Engineer: The target is the endoribonuclease YoeB from Actinomycetota: MRLVFTPRGWKDYVWWQANDRATLKRINRLIDDALRDPTTGIGKPEPLRHLLAGCWSRRIDEEHRLVYLVDGEDLIVLQARYHYEA

The starting nanobody is: EVQLVESGGGVVQPGGSLRLSCAASGFTISRYFNYWYRQAAGIERELIASIVGTVPPNYVDSVKGRFTISRDNSENTMYLQMNSLRAEDTGLYYCAAGDLGDENLEVYWGQGTLVTVSS

Computed backbone of the complex, before any changes:
Amino acid sequence: MRLVFTPRGWKDYVWWQANDRATLKRINRLIDDALRDPTTGIGKPEPLRHLLAGCWSRRIDEEHRLVYLVDGEDLIVLQARYHYEA
Amino acid sequence: EVQLVESGGGVVQPGGSLRLSCAASGFTISRYFNYWYRQAAGIERELIASIVGTVPPNYVDSVKGRFTISRDNSENTMYLQMNSLRAEDTGLYYCAAGDLGDENLEVYWGQGTLVTVSS
């Protein structure tokens, strides 16, 4: 499965790289686990609803979520900072 | 200029069918979340169906099994097939699109097409 970032997803990822390496390591573990199995694993994977229906969320911490979509052979990271708004 | 134009609305008897079209210009629909909403008189717009990428479409319970969202990327057009129509399906139907690349996930709207289910 290929890993793809949207502009927002990449901007968030780079923000963590520059500002909080410990959280980036958790994000990397969440991404690796999502690549293995998009719907089960660490971070309490949940399907999103409404405007983001078709996407999944995993918990980074109290404030932040990893939001991603599986499209064919691509795992597309839409967001890796803040909480999504349904 | 981004534009979404709905068509295919009309008057139909209960149990009937209609197919709505949403022609997109100024952007490529396959790069977007695509939606259908409806609005009955006096109430807020309701999201009823959505599609993104190759993920199976999502529907609200009130239309599941009766409505089918689809799209034709070569014609840059989204569709809503509505079967087994009921009086409560009467309303103004809007297509909408959300940009996958947008940092704020902005949603663009059509102007709507009227569906009336009446005997």

Analyst: Every structure and every effect on binding described here comes from computation, with no measurement behind it.

Engineer: Numbering each chain sequentially, what happens when the binder takes Gly53Met and Val107Trp together?

Analyst: Gly53 in CDR2 grazes the target's Asp71, and Val107 in CDR3 rests against its Leu51. By the model, this variant is far less likely to bind. No reliable binding arrangement emerges. Both edits add bulk and may crowd the interface, but their effects cannot be separated. The starting design remains the baseline.

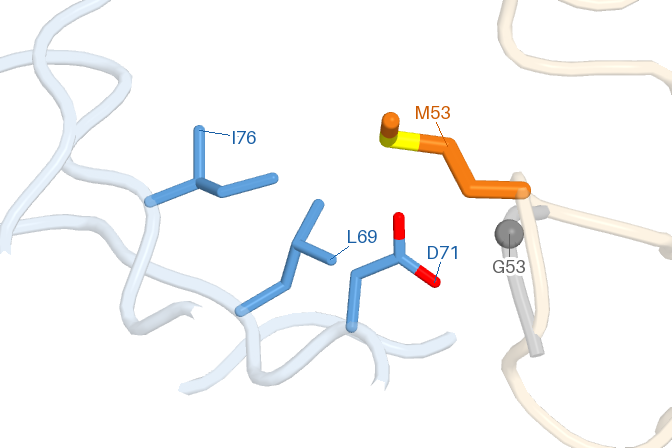
Gly53Met is shown near target Leu69, Asp71 and Ile76, with the old side chain gray, the new one orange and target residues blue. These views use one predicted model apiece and draw its polar contacts as dashes; the text goes by what most predictions agree on, which may be fewer bonds.

Engineer: What about Leu100Ile in the binder's CDR3?

Analyst: Leu100 lies against the target's Leu78. The predicted chance of binding is about the same, so the baseline stays. Isoleucine keeps that contact, and binder Glu103 gains packing against target Arg8. The two similarly sized hydrophobic side chains seem interchangeable in this setting.

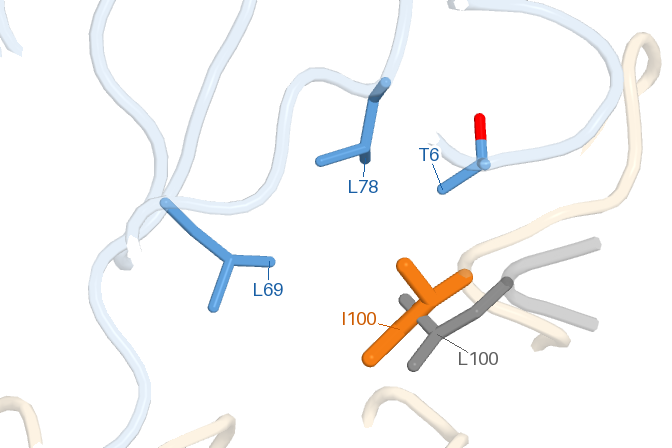
Leu100Ile is shown with target Thr6, Leu69 and Leu78.

Engineer: And Tyr35Phe in CDR1?

Analyst: The binder's Tyr35 sits against target Leu51 and hydrogen-bonds to its backbone. The model makes this variant far less likely to bind and cannot place it with confidence. Phenylalanine keeps the ring and lacks only the hydroxyl, which suggests that the hydrogen bond is an important anchor.

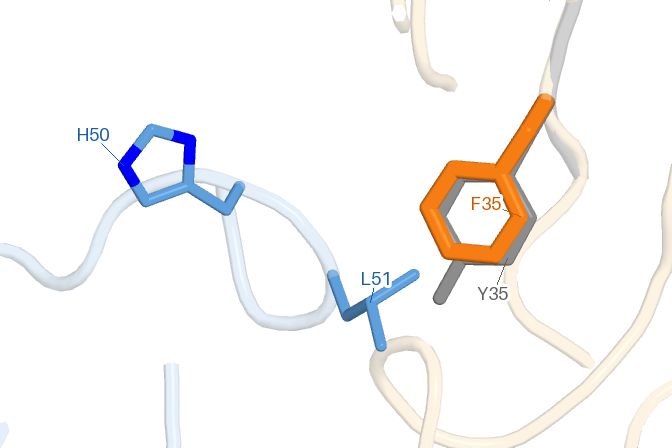
Tyr35Phe is laid onto the baseline's pose beside target His50 and Leu51.

Engineer: How does adding a hydroxyl with Phe33Tyr fare?

Analyst: Phe33, also in the binder's CDR1, contacts target Leu52 and Cys55. Binding becomes less likely, according to the model. Tyrosine keeps both contacts and adds hydrogen bonds to the backbone of target Leu52 and Ala53, so the contacts alone don't explain the decline. Perhaps stripping water from the hydroxyl costs more than those bonds return.

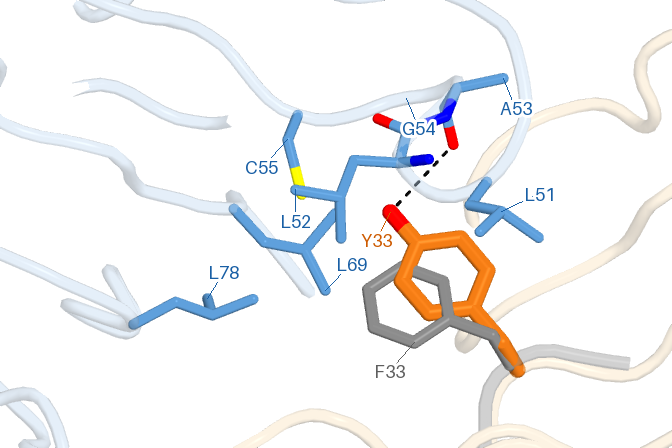
Phe33Tyr appears among target Leu51, Leu52, Ala53, Gly54, Cys55, Leu69 and Leu78.

Engineer: What does Leu100Phe do?

Analyst: It replaces the binder leucine that meets target Leu78. The model finds the variant about as likely to bind as the baseline, and it isn't kept. The ring meets that same Leu78, so its extra size apparently adds little.

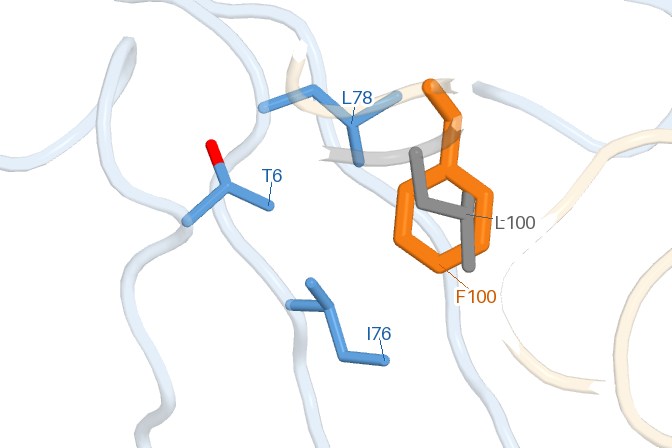
Leu100Phe is shown with target Thr6, Ile76 and Leu78.

Engineer: Suppose Tyr35Ile comes with Leu100Val.

Analyst: Binder Tyr35 holds target Leu51 through packing and a hydrogen bond, while binder Leu100 touches target Leu78. This pair is much less likely to bind in the prediction, which yields no trustworthy pose. Losing the tyrosine could be enough, given Tyr35Phe, though the shorter valine may contribute.

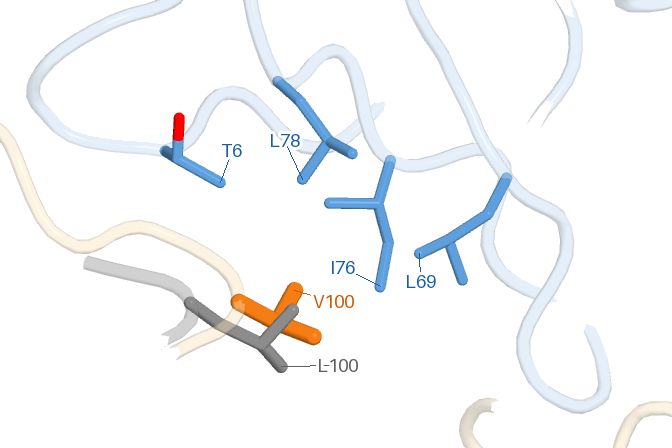
Leu100Val is shown with target Thr6, Leu69, Ile76 and Leu78.

Engineer: What about Val55Ala in CDR2?

Analyst: The binder's Val55 rests on target Gly54. By the model, the variant is more likely to bind, and it becomes the baseline. Alanine still touches Gly54, as binder Val52 now does too. Binder Thr54 trades its backbone hydrogen bond to target Asp71 for a backbone-to-backbone bond with target Val70, and packs against Asp71. Binder Glu103 loses its backbone hydrogen bond to target Arg8. The smaller side chain probably lets CDR2 settle against the target's strand.

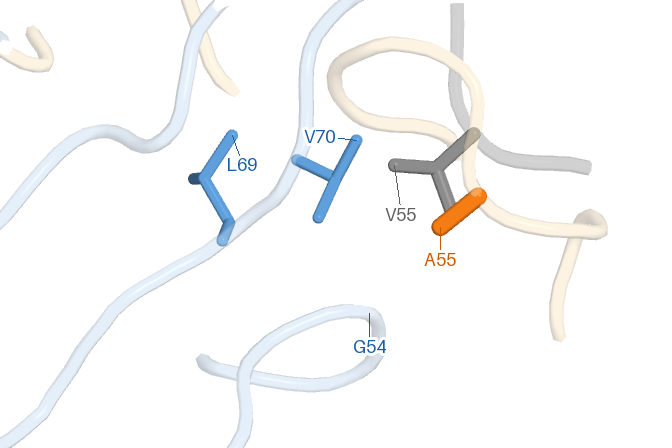
Val55Ala is shown with target Gly54, Leu69 and Val70.

Engineer: And Val52Leu in the same loop?

Analyst: Binder Val52 now contacts target Gly54 and Leu69. With leucine there, predicted binding is far less likely. The model finds no convincing placement, possibly because the space is too tight for a longer side chain.

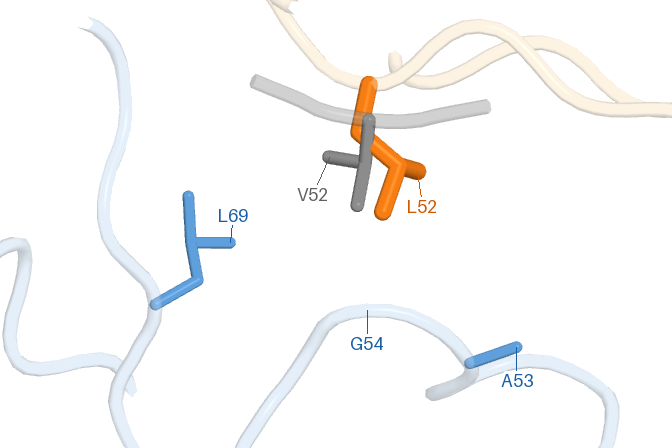
Val52Leu appears beside target Ala53, Gly54 and Leu69.

Engineer: How does Glu103Trp in CDR3 compare?

Analyst: The binder's Glu103 lies against target Arg8 and forms a salt bridge with Lys11 on the same helix. The modelled likelihood of binding hardly moves, so glutamate stays. Tryptophan gives up the salt bridge, packs against target Arg8 and Tyr82, and hydrogen-bonds to Arg8 through its own backbone. The gains may simply offset the lost charge pair.

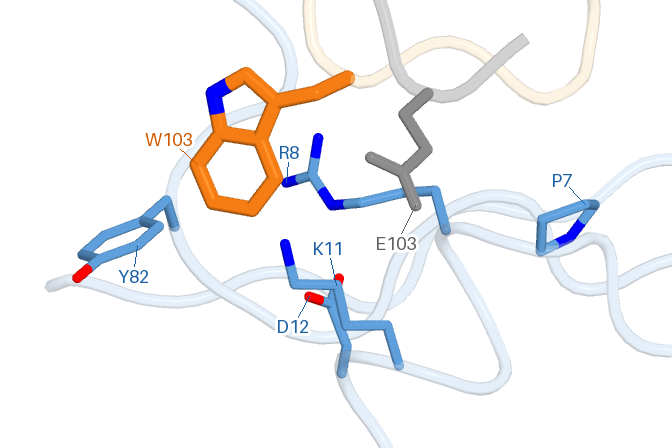
Glu103Trp is shown with target Pro7, Arg8, Lys11, Asp12 and Tyr82.

Engineer: What happens with Ser50Lys?

Analyst: Ser50, in the binder's CDR2, only brushes target Ala53. The model rates this variant far less likely to bind, and its position on the target is uncertain. A long, charged lysine probably cannot fit where serine sits, since a light contact need not mean spare room.

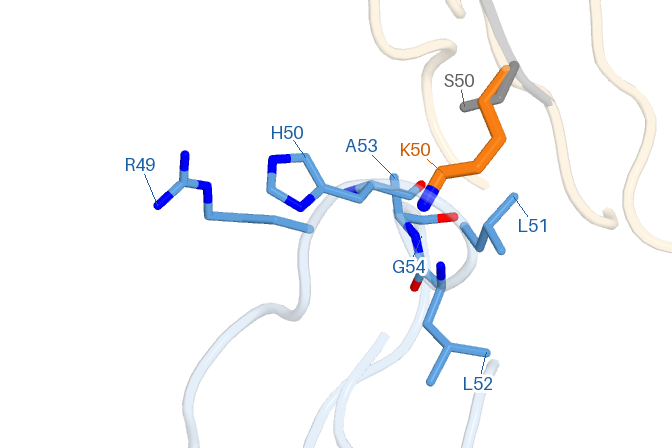
Ser50Lys is laid onto the baseline's pose beside the target stretch from Arg49 to Gly54.

Engineer: And Phe33Trp?

Analyst: In this baseline, binder Phe33 nestles among target Leu52, Cys55 and Leu69. The edit leaves the nanobody far less likely to bind, by the model. No dependable complex is predicted, and the double ring may be too large for that hydrophobic patch.

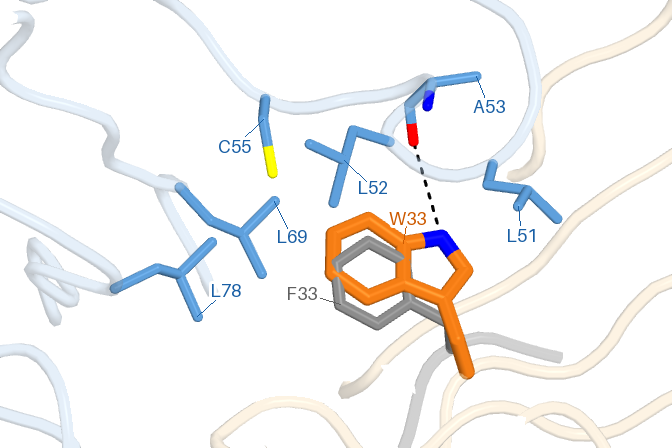
Phe33Trp appears among target Leu51, Leu52, Ala53, Cys55, Leu69 and Leu78.

Engineer: What about Asn34Met together with Gly101Asn?

Analyst: Binder Asn34 in CDR1 has no consistent contact with the target, and Gly101 in CDR3 just grazes target Pro7. The model finds binding more likely, so both edits enter the baseline. Asn101 packs against Pro7, while Met34 still has no steady partner on the target. Target Leu69 gains a contact with binder Leu100 and loses one with binder Val52. Asparagine may fill a gap, or methionine may support the nanobody's own fold, but neither edit can be credited alone.

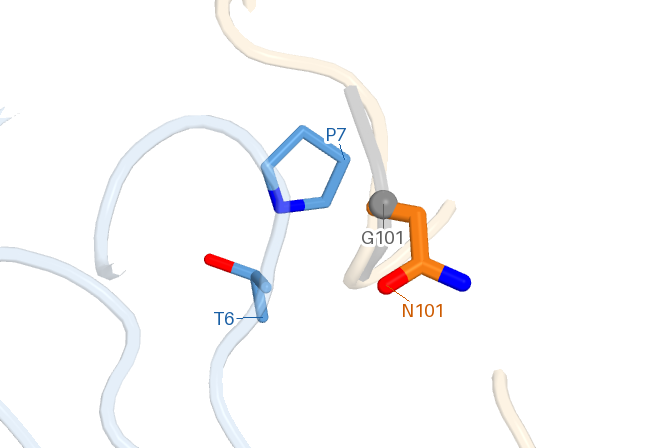
Gly101Asn is shown with target Thr6 and Pro7.

Engineer: How do Phe33Thr and Thr54Val fare as a pair?

Analyst: Binder Phe33 now touches target Leu52, Cys55, Leu69 and Leu78. Binder Thr54 pairs backbones with target Val70, hydrogen-bonds to the backbone of Val70 and Gly72, and leans on Asp71. This variant is predicted to be far less likely to bind, with no well-defined pose. One edit removes a well-packed ring and the other a bonding hydroxyl, so either could be responsible.

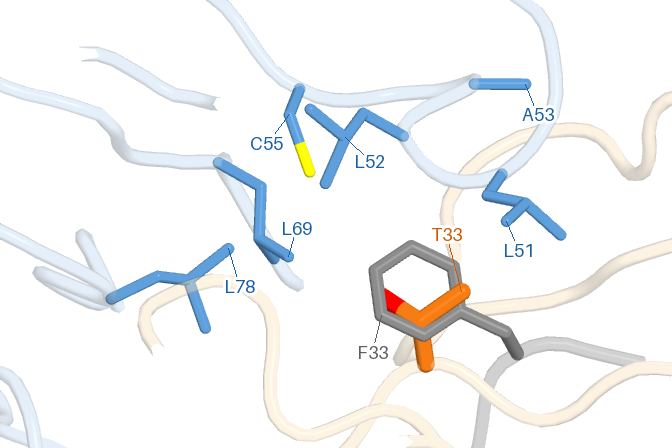
Phe33Thr is shown with target Leu51, Leu52, Ala53, Cys55, Leu69 and Leu78.

Engineer: What does Leu100Ile do on the present baseline?

Analyst: Here the binder's Leu100 contacts target Leu69. The variant is more likely to bind, by the model, and becomes the baseline. Isoleucine packs against target Ile76 instead. The same edit makes little difference in the starting design, so the intervening edits may have repositioned CDR3 to suit a side chain that branches nearer the backbone.

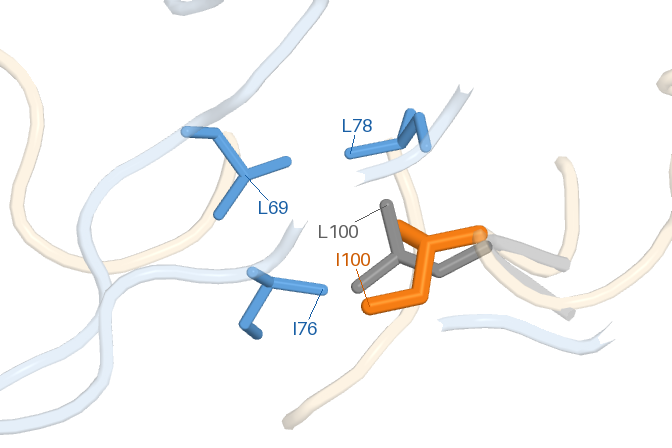
Leu100Ile is shown with target Leu69, Ile76 and Leu78.

Engineer: And Arg31Ile with Phe33Tyr, both in CDR1?

Analyst: Binder Arg31 forms salt bridges with target Asp71 and Asp74 and touches Ile76, while binder Phe33 meets target Leu52, Cys55, Leu69 and Leu78. Binding is far less likely in the model. Ile31 makes no lasting contact, and Tyr33 keeps only Leu52 and Cys55. Binder Val52 regains target Leu69, but binder Thr54 loses its backbone pairing with target Val70. Phe33Tyr alone is unfavorable in the starting design, and losing the salt bridges plausibly adds to the cost.

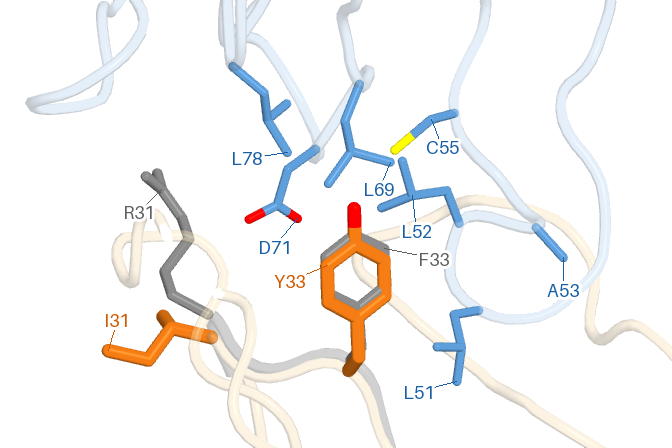
Phe33Tyr and Arg31Ile appear with target Leu51, Leu52, Ala53, Cys55, Leu69, Asp71 and Leu78.

Engineer: What about Ser50Thr and Asn58Asp in CDR2?

Analyst: Both binder residues face target Ala53, with Ser50 skimming it and Asn58 resting against it. The model sees essentially no change in the chance of binding, and neither edit is kept. Both new side chains pack against Ala53. They stay close to the original sizes, which may explain why this pair is tolerated when lysine at position 50 is not.

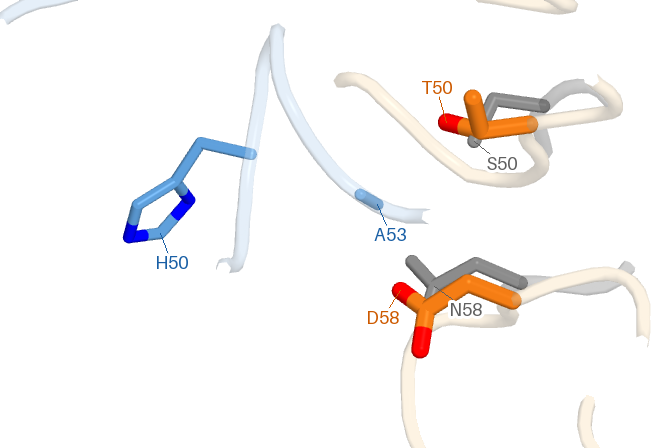
Ser50Thr and Asn58Asp are shown with target His50 and Ala53.

Engineer: How does Ala55Thr compare?

Analyst: Binder Ala55 sits against target Gly54. The variant is about equally likely to bind, by the model, so alanine stays. Threonine only brushes target Gly54 and Val70, and binder Thr54 loses a hydrogen bond to the Val70 backbone. Threonine is close to valine in size, so size alone probably doesn't explain the gain from Val55Ala, and polarity may matter too.

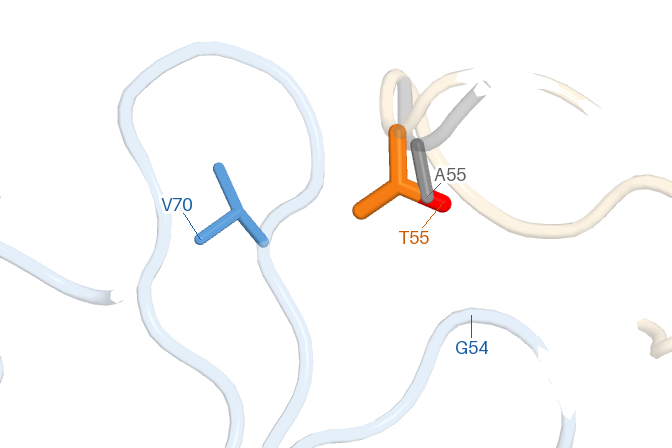
Ala55Thr appears beside target Gly54 and Val70.

Engineer: What happens with Val52Tyr plus Ile100Tyr?

Analyst: Binder Val52 touches target Gly54, and binder Ile100 touches target Ile76. The model judges this variant far less likely to bind. The nanobody shifts, with Tyr52 against target Leu69, and Tyr100 meeting target Leu52 and Leu78 and hydrogen-bonding to Gln79. Binder Thr54 exchanges its bonds to target Val70 and its packing against Asp71 for hydrogen bonds to Asp71, while binder Asn58 gains a bond to the backbone of target Ala53. One or both rings may push CDR2 out of its strand pairing, a loss the new contacts apparently don't repay.

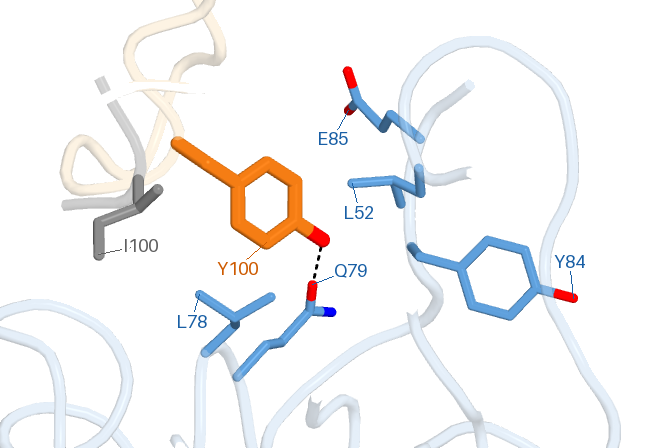
Ile100Tyr is shown with the baseline binder laid onto the variant's pose, near target Leu52, Leu78, Gln79, Tyr84 and Glu85.

Engineer: Which design comes out best overall?

Analyst: The one carrying Asn34Met, Val55Ala, Leu100Ile and Gly101Asn. By the model, it is far more likely to bind than the starting design, and its interface is predicted with confidence. Its sequence is: EVQLVESGGGVVQPGGSLRLSCAASGFTISRYFMYWYRQAAGIERELIASIVGTAPPNYVDSVKGRFTISRDNSENTMYLQMNSLRAEDTGLYYCAAGDINDENLEVYWGQGTLVTVSS

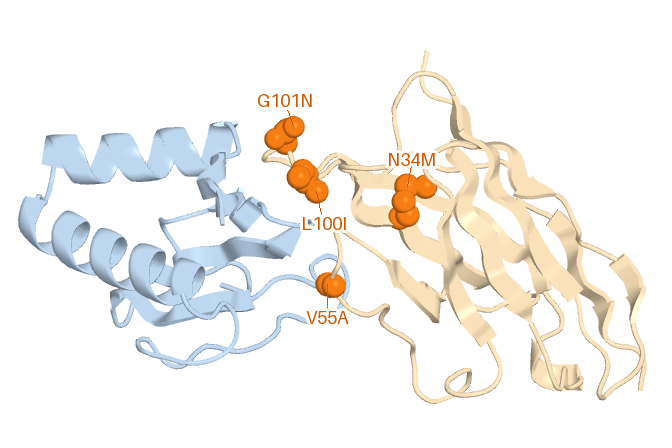
The whole final complex shows the target in pale blue, the binder in pale orange and the side chains that differ from the start as orange spheres.

Engineer: So what does this target want from a binder?

Analyst: In CDR1, the predictions favor tyrosine at 35 to hydrogen-bond to the target's Leu51 backbone, and phenylalanine at 33 to cover its Leu52, Cys55, Leu69 and Leu78. Binder Arg31 pairs with target Asp71 and Asp74, and binder Thr54 bonds to the backbone of target Val70 and Gly72, although no variant isolates either residue's contribution.

Facing the target's Ala53 and Gly54, they favor compact CDR2 side chains: serine or threonine at 50, valine at 52, alanine or threonine at 55, and asparagine or aspartate at 58. In CDR3, they favor Asn101 against target Pro7, accompanied by Met34 in CDR1, and a hydrophobic residue at 100, with isoleucine preferred once the other edits are present. Position 103 accepts glutamate or tryptophan beside the target's helix. Binder Leu47 and Leu105 add packing against target His50 and Leu52, respectively.

The predictions argue against removing the hydroxyl at binder position 35, putting tyrosine or tryptophan at 33, enlarging 52, or placing lysine at 50. Extra hydrogen bonds alone don't make predicted binding more likely, and the favored design combines close hydrophobic packing with CDR2's backbone pairing to the target's strand.